User: The target is a bacterial dTDP-4-dehydrorhamnose 3,5-epimerase, at a site that mixes exposed nonpolar groups with charged side chains. How can a 94-residue minibinder cover the first while accommodating the second?

Target: MQFTQAELKGVWLIEPTPVIDDRGSFTRVFCEKEMADFGLATRFVQHSRSHSVRKGTLRGLHFQEEPHTEVKLVSCACGAIFDVVVDLRPNSPTRNRWLGFELTPENMKQVYIPAGFAHGFQTLTEDAEVSYLISQFYTPHAATGVRFNDPAFSINWPLMPTAMSERDRTWPLVRKLVS

Starting binder: GSIAEETLKEMFENYPEEAEVLFKAEPGFYGELFLYQFAKFSPETQAEVLKIVKRLKELAEEIKKTKDEKKAEKLEEEYQKLWKKLREIFRKAQ

Modelled complex:
Amino acid sequence: MQFTQAELKGVWLIEPTPVIDDRGSFTRVFCEKEMADFGLATRFVQHSRSHSVRKGTLRGLHFQEEPHTEVKLVSCACGAIFDVVVDLRPNSPTRNRWLGFELTPENMKQVYIPAGFAHGFQTLTEDAEVSYLISQFYTPHAATGVRFNDPAFSINWPLMPTAMSERDRTWPLVRKLVS
Amino acid sequence: GSIAEETLKEMFENYPEEAEVLFKAEPGFYGELFLYQFAKFSPETQAEVLKIVKRLKELAEEIKKTKDEKKAEKLEEEYQKLWKKLREIFRKAQ
Repeated sequence: MQFTQAELKGVWLIEPTPVIDDRGSFTRVFCEKEMADFGLATRFVQHSRSHSVRKGTLRGLHFQEEPHTEVKLVSCACGAIFDVVVDLRPNSPTRNRWLGFELTPENMKQVYIPAGFAHGFQTLTEDAEVSYLISQFYTPHAATGVRFNDPAFSINWPLMPTAMSERDRTWPLVRKLVS
Repeated sequence: GSIAEETLKEMFENYPEEAEVLFKAEPGFYGELFLYQFAKFSPETQAEVLKIVKRLKELAEEIKKTKDEKKAEKLEEEYQKLWKKLREIFRKAQ
């Protein structure tokens, strides 16, 4: 697999390498040893998948508070998404900066998201499916977020959102977070 | 390549003047894909959208600069109100 550190330190783009023959392909999409060689988390205790019916569906921006912080490895299993990460680390020189990645089953791109980031995405197709490997158990009292349209971030979402939960529309603005 | 890049290419091919106006006014705001819908609006609606987008950009810049909490809250309220108005304009056109 090819590992590239993204512009925001600690975020990685992971690109599997297909082995192709006359039958199709075989692609290793996770390797504990390769992750460890780059100093990345290797233990992902919850594996999840979401399905979003409508193109333009927006989910996020989500994180869990200390001491229940999460590392996430995110990929698109069906359709296409614009995946977004936002740096929320209190002392980061890139705090409030964001990155976006187009993820598809065809490009097989995966985003490694370290603790201290918020995560969300917008679907670019109908019936998009997202795959998550997460290093921490879901912990409801620690599960929180920041608002997708926070002017402090100015995220360039590719579409006007078509579907969002009420909770995702009403997350606090980052200015109101306790460091 | 990407879906976003293909849509942007179509936008500039089919609506070059409108795409250029929005791209210059708010190049980092809702990107290329929502430009397509903008091009289909009447000239009156286009003028309204441009005013809102320009004001949203100004508000975002002011919010990033200010350290006054009370001022920041007022600016954020205006930002959210204008964003909601922009969303309604796009929703009604669809």

Model: It starts out mainly using helix 5, where W83, L86 and F90 meet target M160, and E69 and E76 pair with target R175. All structures and binding effects here are computed estimates, untested by experiment. Each mutant is built on and compared with the reference, the best design so far.

User: Would Q80S make the binder better?

Model: Probably not; it looks worse in the predictions. In helix 5, Q80 hydrogen-bonds to target N149. Serine may be too short to do so, but the mutant cannot be placed reliably enough to tell.

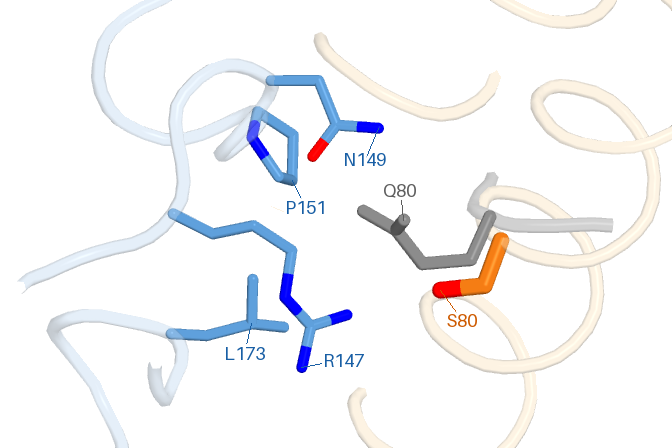
Q80S near target R147, N149, P151 and L173, with the old side chain gray, the new one orange and the target's residues blue. The close-ups each come from a single predicted structure, whose polar contacts are dashed; the description keeps to bonds found in a majority of the models.

User: Statement: S2Y would impair recognition of the target. True?

Model: Not true; predicted recognition stays steady. Neither serine nor the larger tyrosine makes a lasting target contact from this loop.

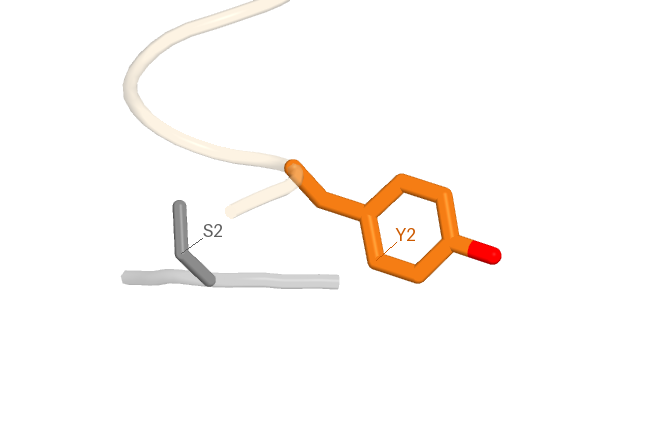
S2Y, with no target residue close enough to draw.

User: Would dropping Y30T from the panel mean missing a better binder?

Model: No, it is expected to bind about the same. This loop residue's backbone hydrogen bond to target N156 fades to a glancing contact, while binder Q80 gains a bond to target R147, possibly compensating.

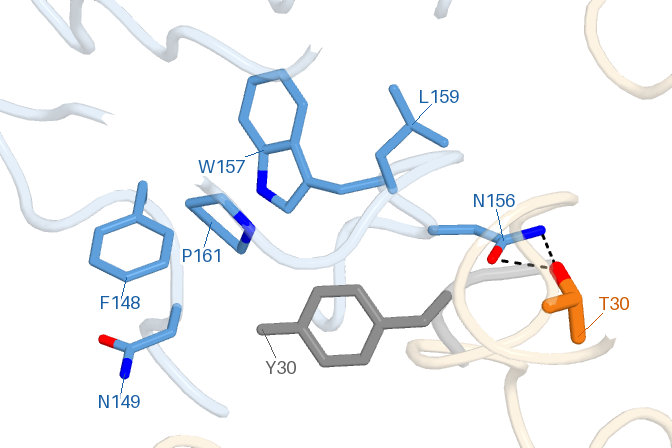
Y30T near target N156, W157 and L159.

User: True or false: E69P, E73R and E76K together would cost some binding.

Model: True, and the predicted loss is large. In helix 5, E69 and E76 form salt bridges with target R175, and E73 grazes target K176. The mutant has no dependable pose. Its positive charges may repel those residues, and proline may disturb the helix, but the effects cannot be separated.

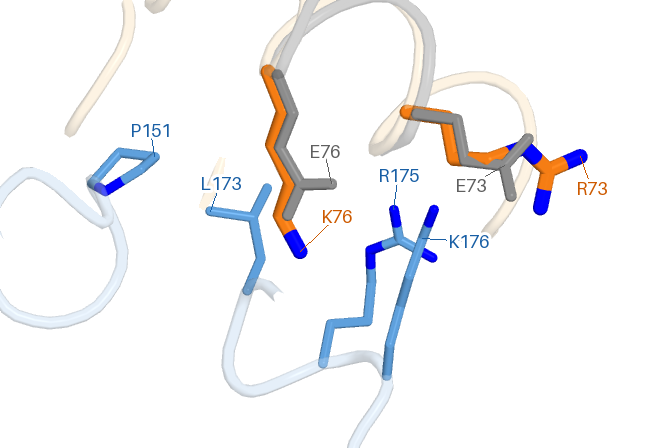
E76K and E73R, overlaid on the earlier pose, near target L173, R175 and K176.

User: Judge the G28S mutant: does binding drop?

Model: No, modeled binding holds steady. The loop glycine only brushes target S154, I155 and N156. Serine hydrogen-bonds to N156, and binder Q80 bonds to target R147, perhaps merely replacing bonds to water.

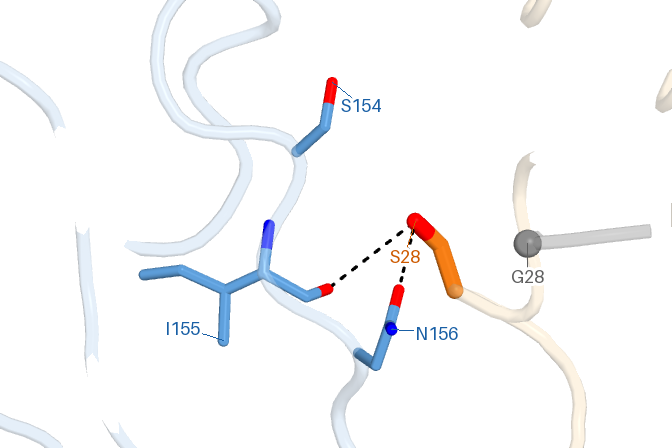
G28S near target S154, I155 and N156.

User: For E76Q, which way does binding move, if at all?

Model: Downward: predicted binding deteriorates. Binder E76 rests against target L173 and pairs with R175. Glutamine has a similar size but no charge, which suggests the charge matters, though the mutant's placement is uncertain.

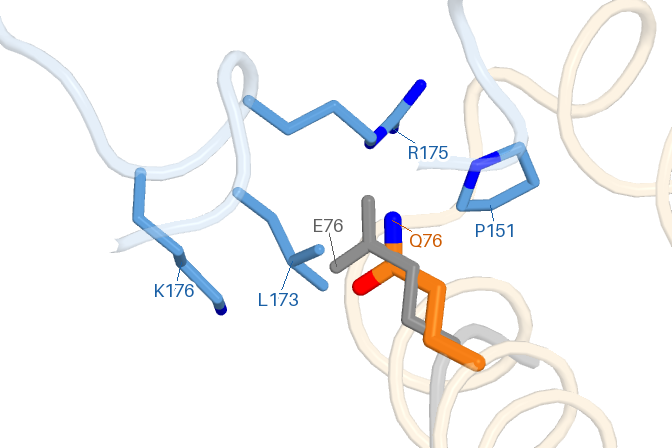
E76Q near target P151, L173, R175 and K176.

User: Would R87W make the binder better?

Model: Probably, yes; it is predicted to improve and becomes the reference. In helix 5, R87 touches target M160 but sits near the similarly charged R169. Tryptophan keeps the M160 contact, lies against R169 and hydrogen-bonds to the target's P161 backbone. It plausibly replaces repulsion with aromatic packing.

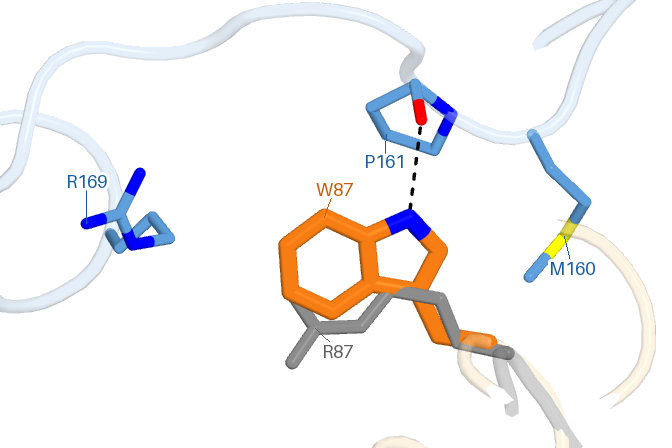
R87W near target M160, P161 and R169.

User: Statement: Y36E would impair recognition. True?

Model: Not true; recognition is predicted to improve, and Y36E joins R87W in the reference. Neither residue at this helix 3 position steadily touches the target, and binder L33 loses its contact with target P158. The contacts don't explain the gain.

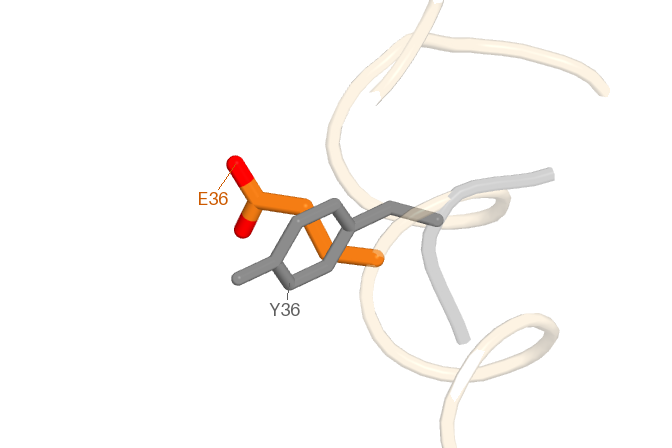
Y36E, with no target residue within drawing range.

User: I'm tempted to drop A72R. Would I miss a better binder?

Model: No, drop it; computed binding declines. In helix 5, the small A72 sits against target R175. Arginine keeps that contact but brings like charges together, the likely cost.

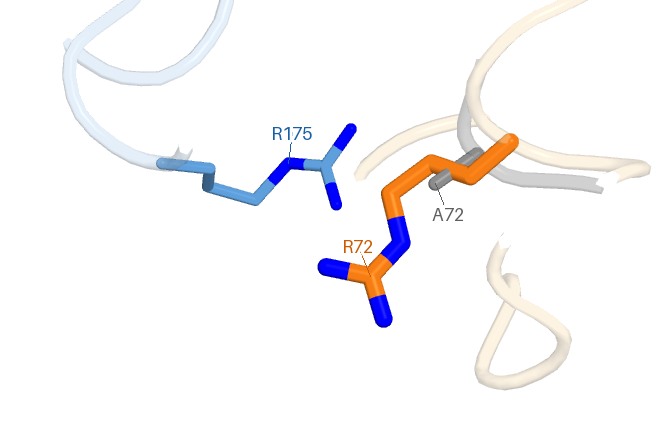
A72R beside target R175.

User: True or false: E73D would cost some binding.

Model: False; predicted binding is retained. In the current reference, E73 of helix 5 forms a salt bridge with target K176. The shorter aspartate pairs with both R175 and K176, to no clear advantage.

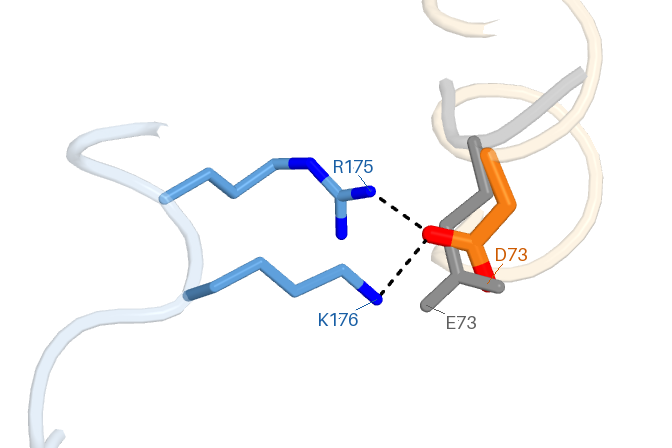
E73D near target R175 and K176.

User: Judge E73L: does binding drop?

Model: No, it is expected to hold steady. Leucine trades the salt bridge to target K176 for packing against R175, while binder E76 comes near the target's similarly charged D150. The charge at binder position 73 seems dispensable.

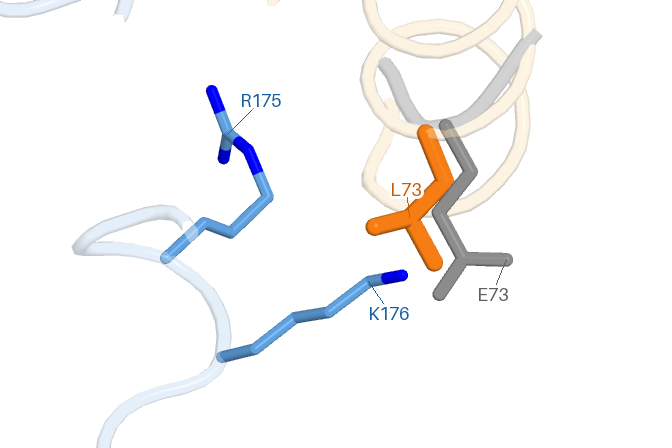
E73L near target R175 and K176.

User: For Y30F, E76D and R91Q together, what is the direction of any change?

Model: Upward: modeled binding improves, and all three enter the reference. Loop residue 30 loses its faint contact with target W157. In helix 5, D76 stays against target L173 but switches its salt bridge from R175 to R147. Q91 hydrogen-bonds to the target's T162 backbone, where R91 has no steady partner.

Elsewhere, the binder's T66 backbone bonds to target R175, and binder Y79 to the target's N149 backbone. Binder K64 leaves target A152, and binder Q80 loses its hydrogen bonds to target R147 and N149. The rearranged network may fit better, but no single mutation can take the credit.

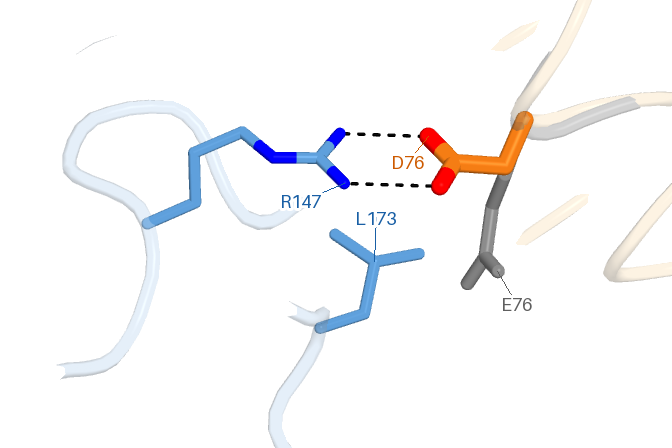
E76D near target R147 and L173.

User: Would E69D, D76A and Y79G make the binder better?

Model: Probably not; the prediction is far worse, and the binder shifts. In helix 5, D69 pairs with target R175 and K176, but A76 exchanges target R147 and L173 for P151. G79 loses tyrosine's hold on target N149 and P151, and binder Q80 leaves target R147. Removing both an acid and an aromatic ring probably hollows out the interface.

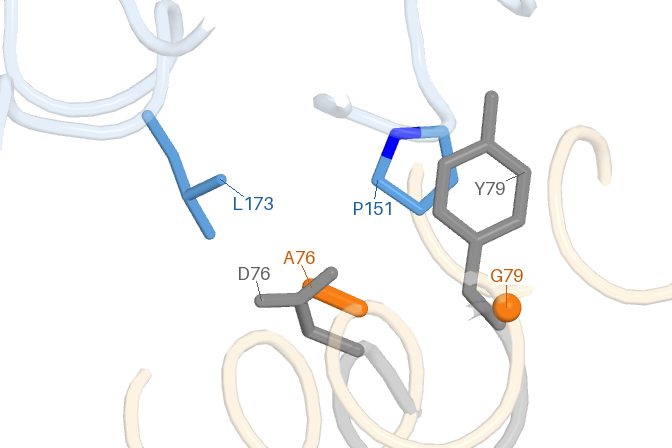
D76A and Y79G near target P151 and L173.

User: Statement: Q80S would impair recognition in the current reference. True?

Model: Not true; predicted recognition stays steady. Binder Q80 now leans on target R147, and serine hydrogen-bonds to it instead. Binder D76 switches from target R147 to R175, which loses its bond to binder T66. Serine may be tolerated here because the glutamine's bond to target N149 is already gone.

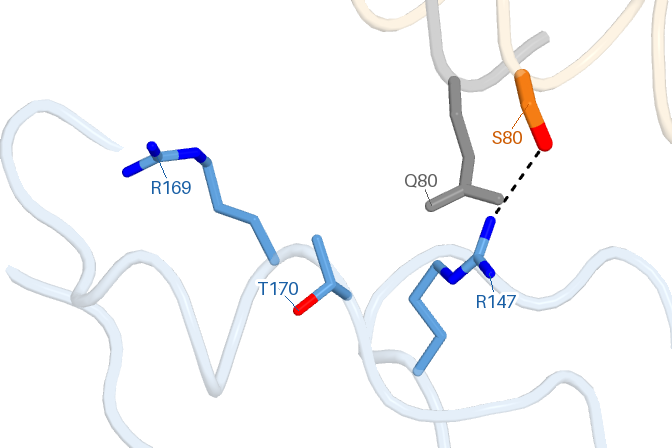
Q80S near target R147, R169 and T170.

User: If I drop D68E, do I miss a better binder?

Model: No, computed binding is about the same. The loop aspartate has no stable partner on the target, and the longer glutamate only skims target R175.

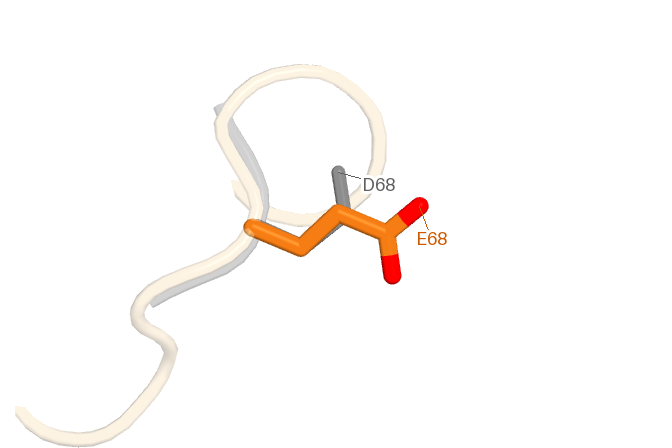
D68E, with no target residue near enough to show.

User: True or false: F29A, L33F and D76A would cost some binding.

Model: True, a large loss is predicted, with a shifted pose. Loop residue 29 stays marginal, and in helix 3, F33 adds target K55 to leucine's L159 contact. A76 loses the salt bridge to target R147 and scarcely reaches L173. Binder Q80 regains bonds to target R147 and N149, but binder W87, Q91 and Q94 let go of target R169, T162 and R54, respectively. The missing acid is a plausible cause, though not isolated.

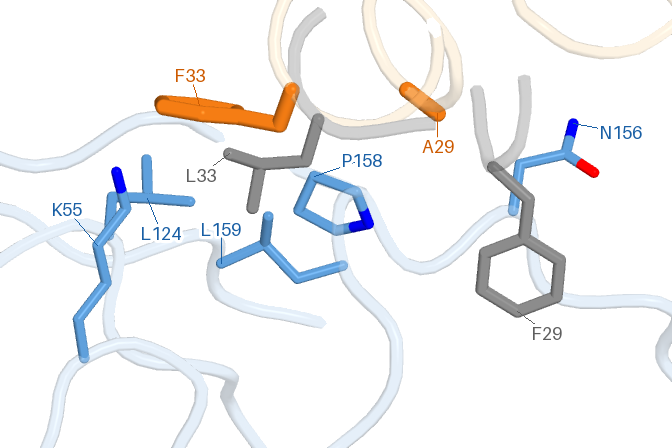
L33F and F29A near target K55, N156, P158 and L159.

User: Judge I63V, T66E and D76M together: does binding drop?

Model: Yes, predicted binding drops sharply. In helix 4, V63 keeps target P151 but loses isoleucine's backbone bond to R175, while loop residue 66 keeps its own. M76 lies against target L173 and R175 but cannot form the R147 salt bridge. Binder Q80 gains a bond to target R147, yet binder Y79 and Q91 lose their bonds to the target backbone, and W87 leaves target R169. Nonpolar bulk seems a poor substitute for the acid, though the other mutations may contribute.

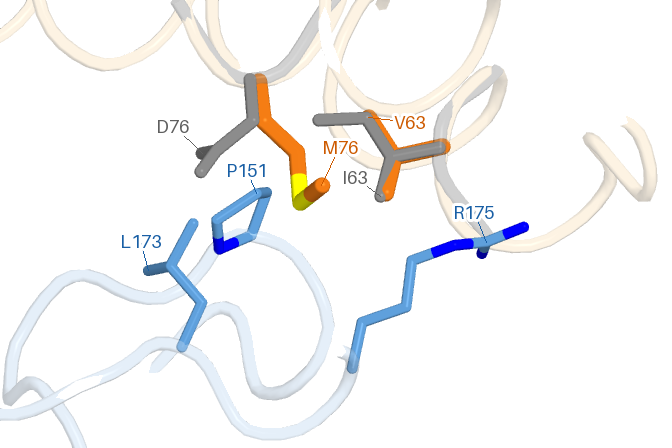
D76M and I63V near target P151, L173 and R175.

User: For I63A, E69P and Q80F, which way does binding move, if at all?

Model: Downward: expected binding weakens. Binder A63 gives up target P151 and R175, and P69 loses its salt bridge to R175. Binder T66 and A72 also leave that arginine, while D76 switches to it from target R147. F80 spreads across target R147, N149, P151 and L173, and binder L33 and K64 gain target L124 and A152, respectively. The added packing apparently fails to offset the losses.

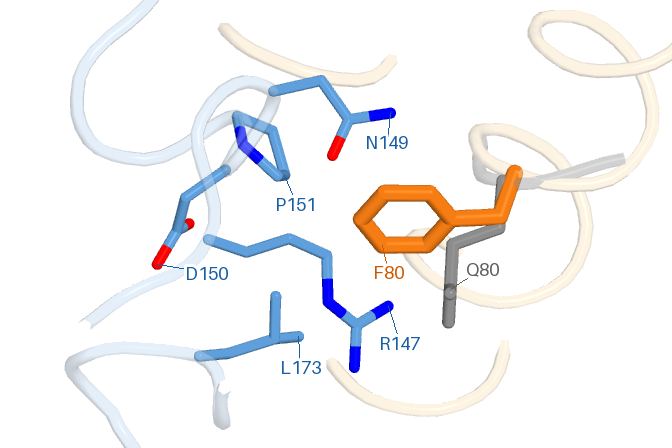
Q80F near target R147, N149, P151 and L173.

User: Which design is best overall?

Model: The reference carrying Y30F, Y36E, E76D, R87W and R91Q is predicted to bind far better than the start, with a confidently modeled interface.

Final binder: GSIAEETLKEMFENYPEEAEVLFKAEPGFFGELFLEQFAKFSPETQAEVLKIVKRLKELAEEIKKTKDEKKAEKLDEEYQKLWKKLWEIFQKAQ

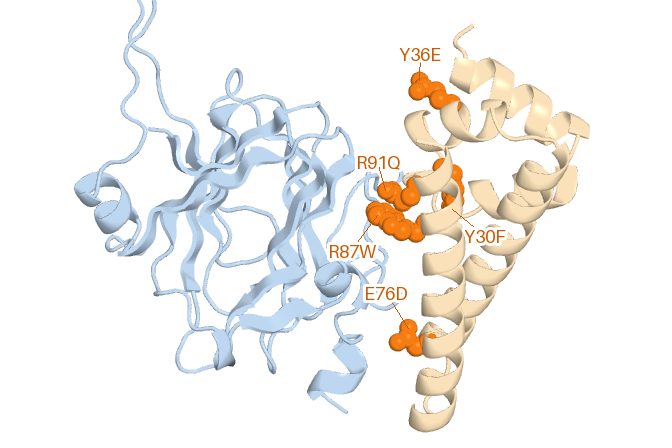
The final complex, with the target pale blue, the binder pale orange and side chains that differ from the start as orange spheres.

User: What does this target want from a binder?

Model: The predictions favor a helix 5 that is acidic at one end and aromatic at the other. Binder position 76 prefers an acid facing target R147 or R175: every mutant without one fares worse, although only E76Q isolates the effect. Binder E69 also pairs with target R175, and alanine suits position 72, while position 73 accepts an acid or leucine.

Tryptophan is favored over arginine at binder position 87, beside target P161 and R169. Binder I63 and Y79 cover target P151, and binder W83, L86 and F90 cover target F148, M160 and P161, though none is varied alone. Binder Q91 adds a hydrogen bond to the target backbone, and glutamate at binder position 36 helps for unexplained reasons.

The predictions disfavor positive charges beside the target's arginines, losing the acid at binder position 76, and combinations that strip away the side chains covering target P151.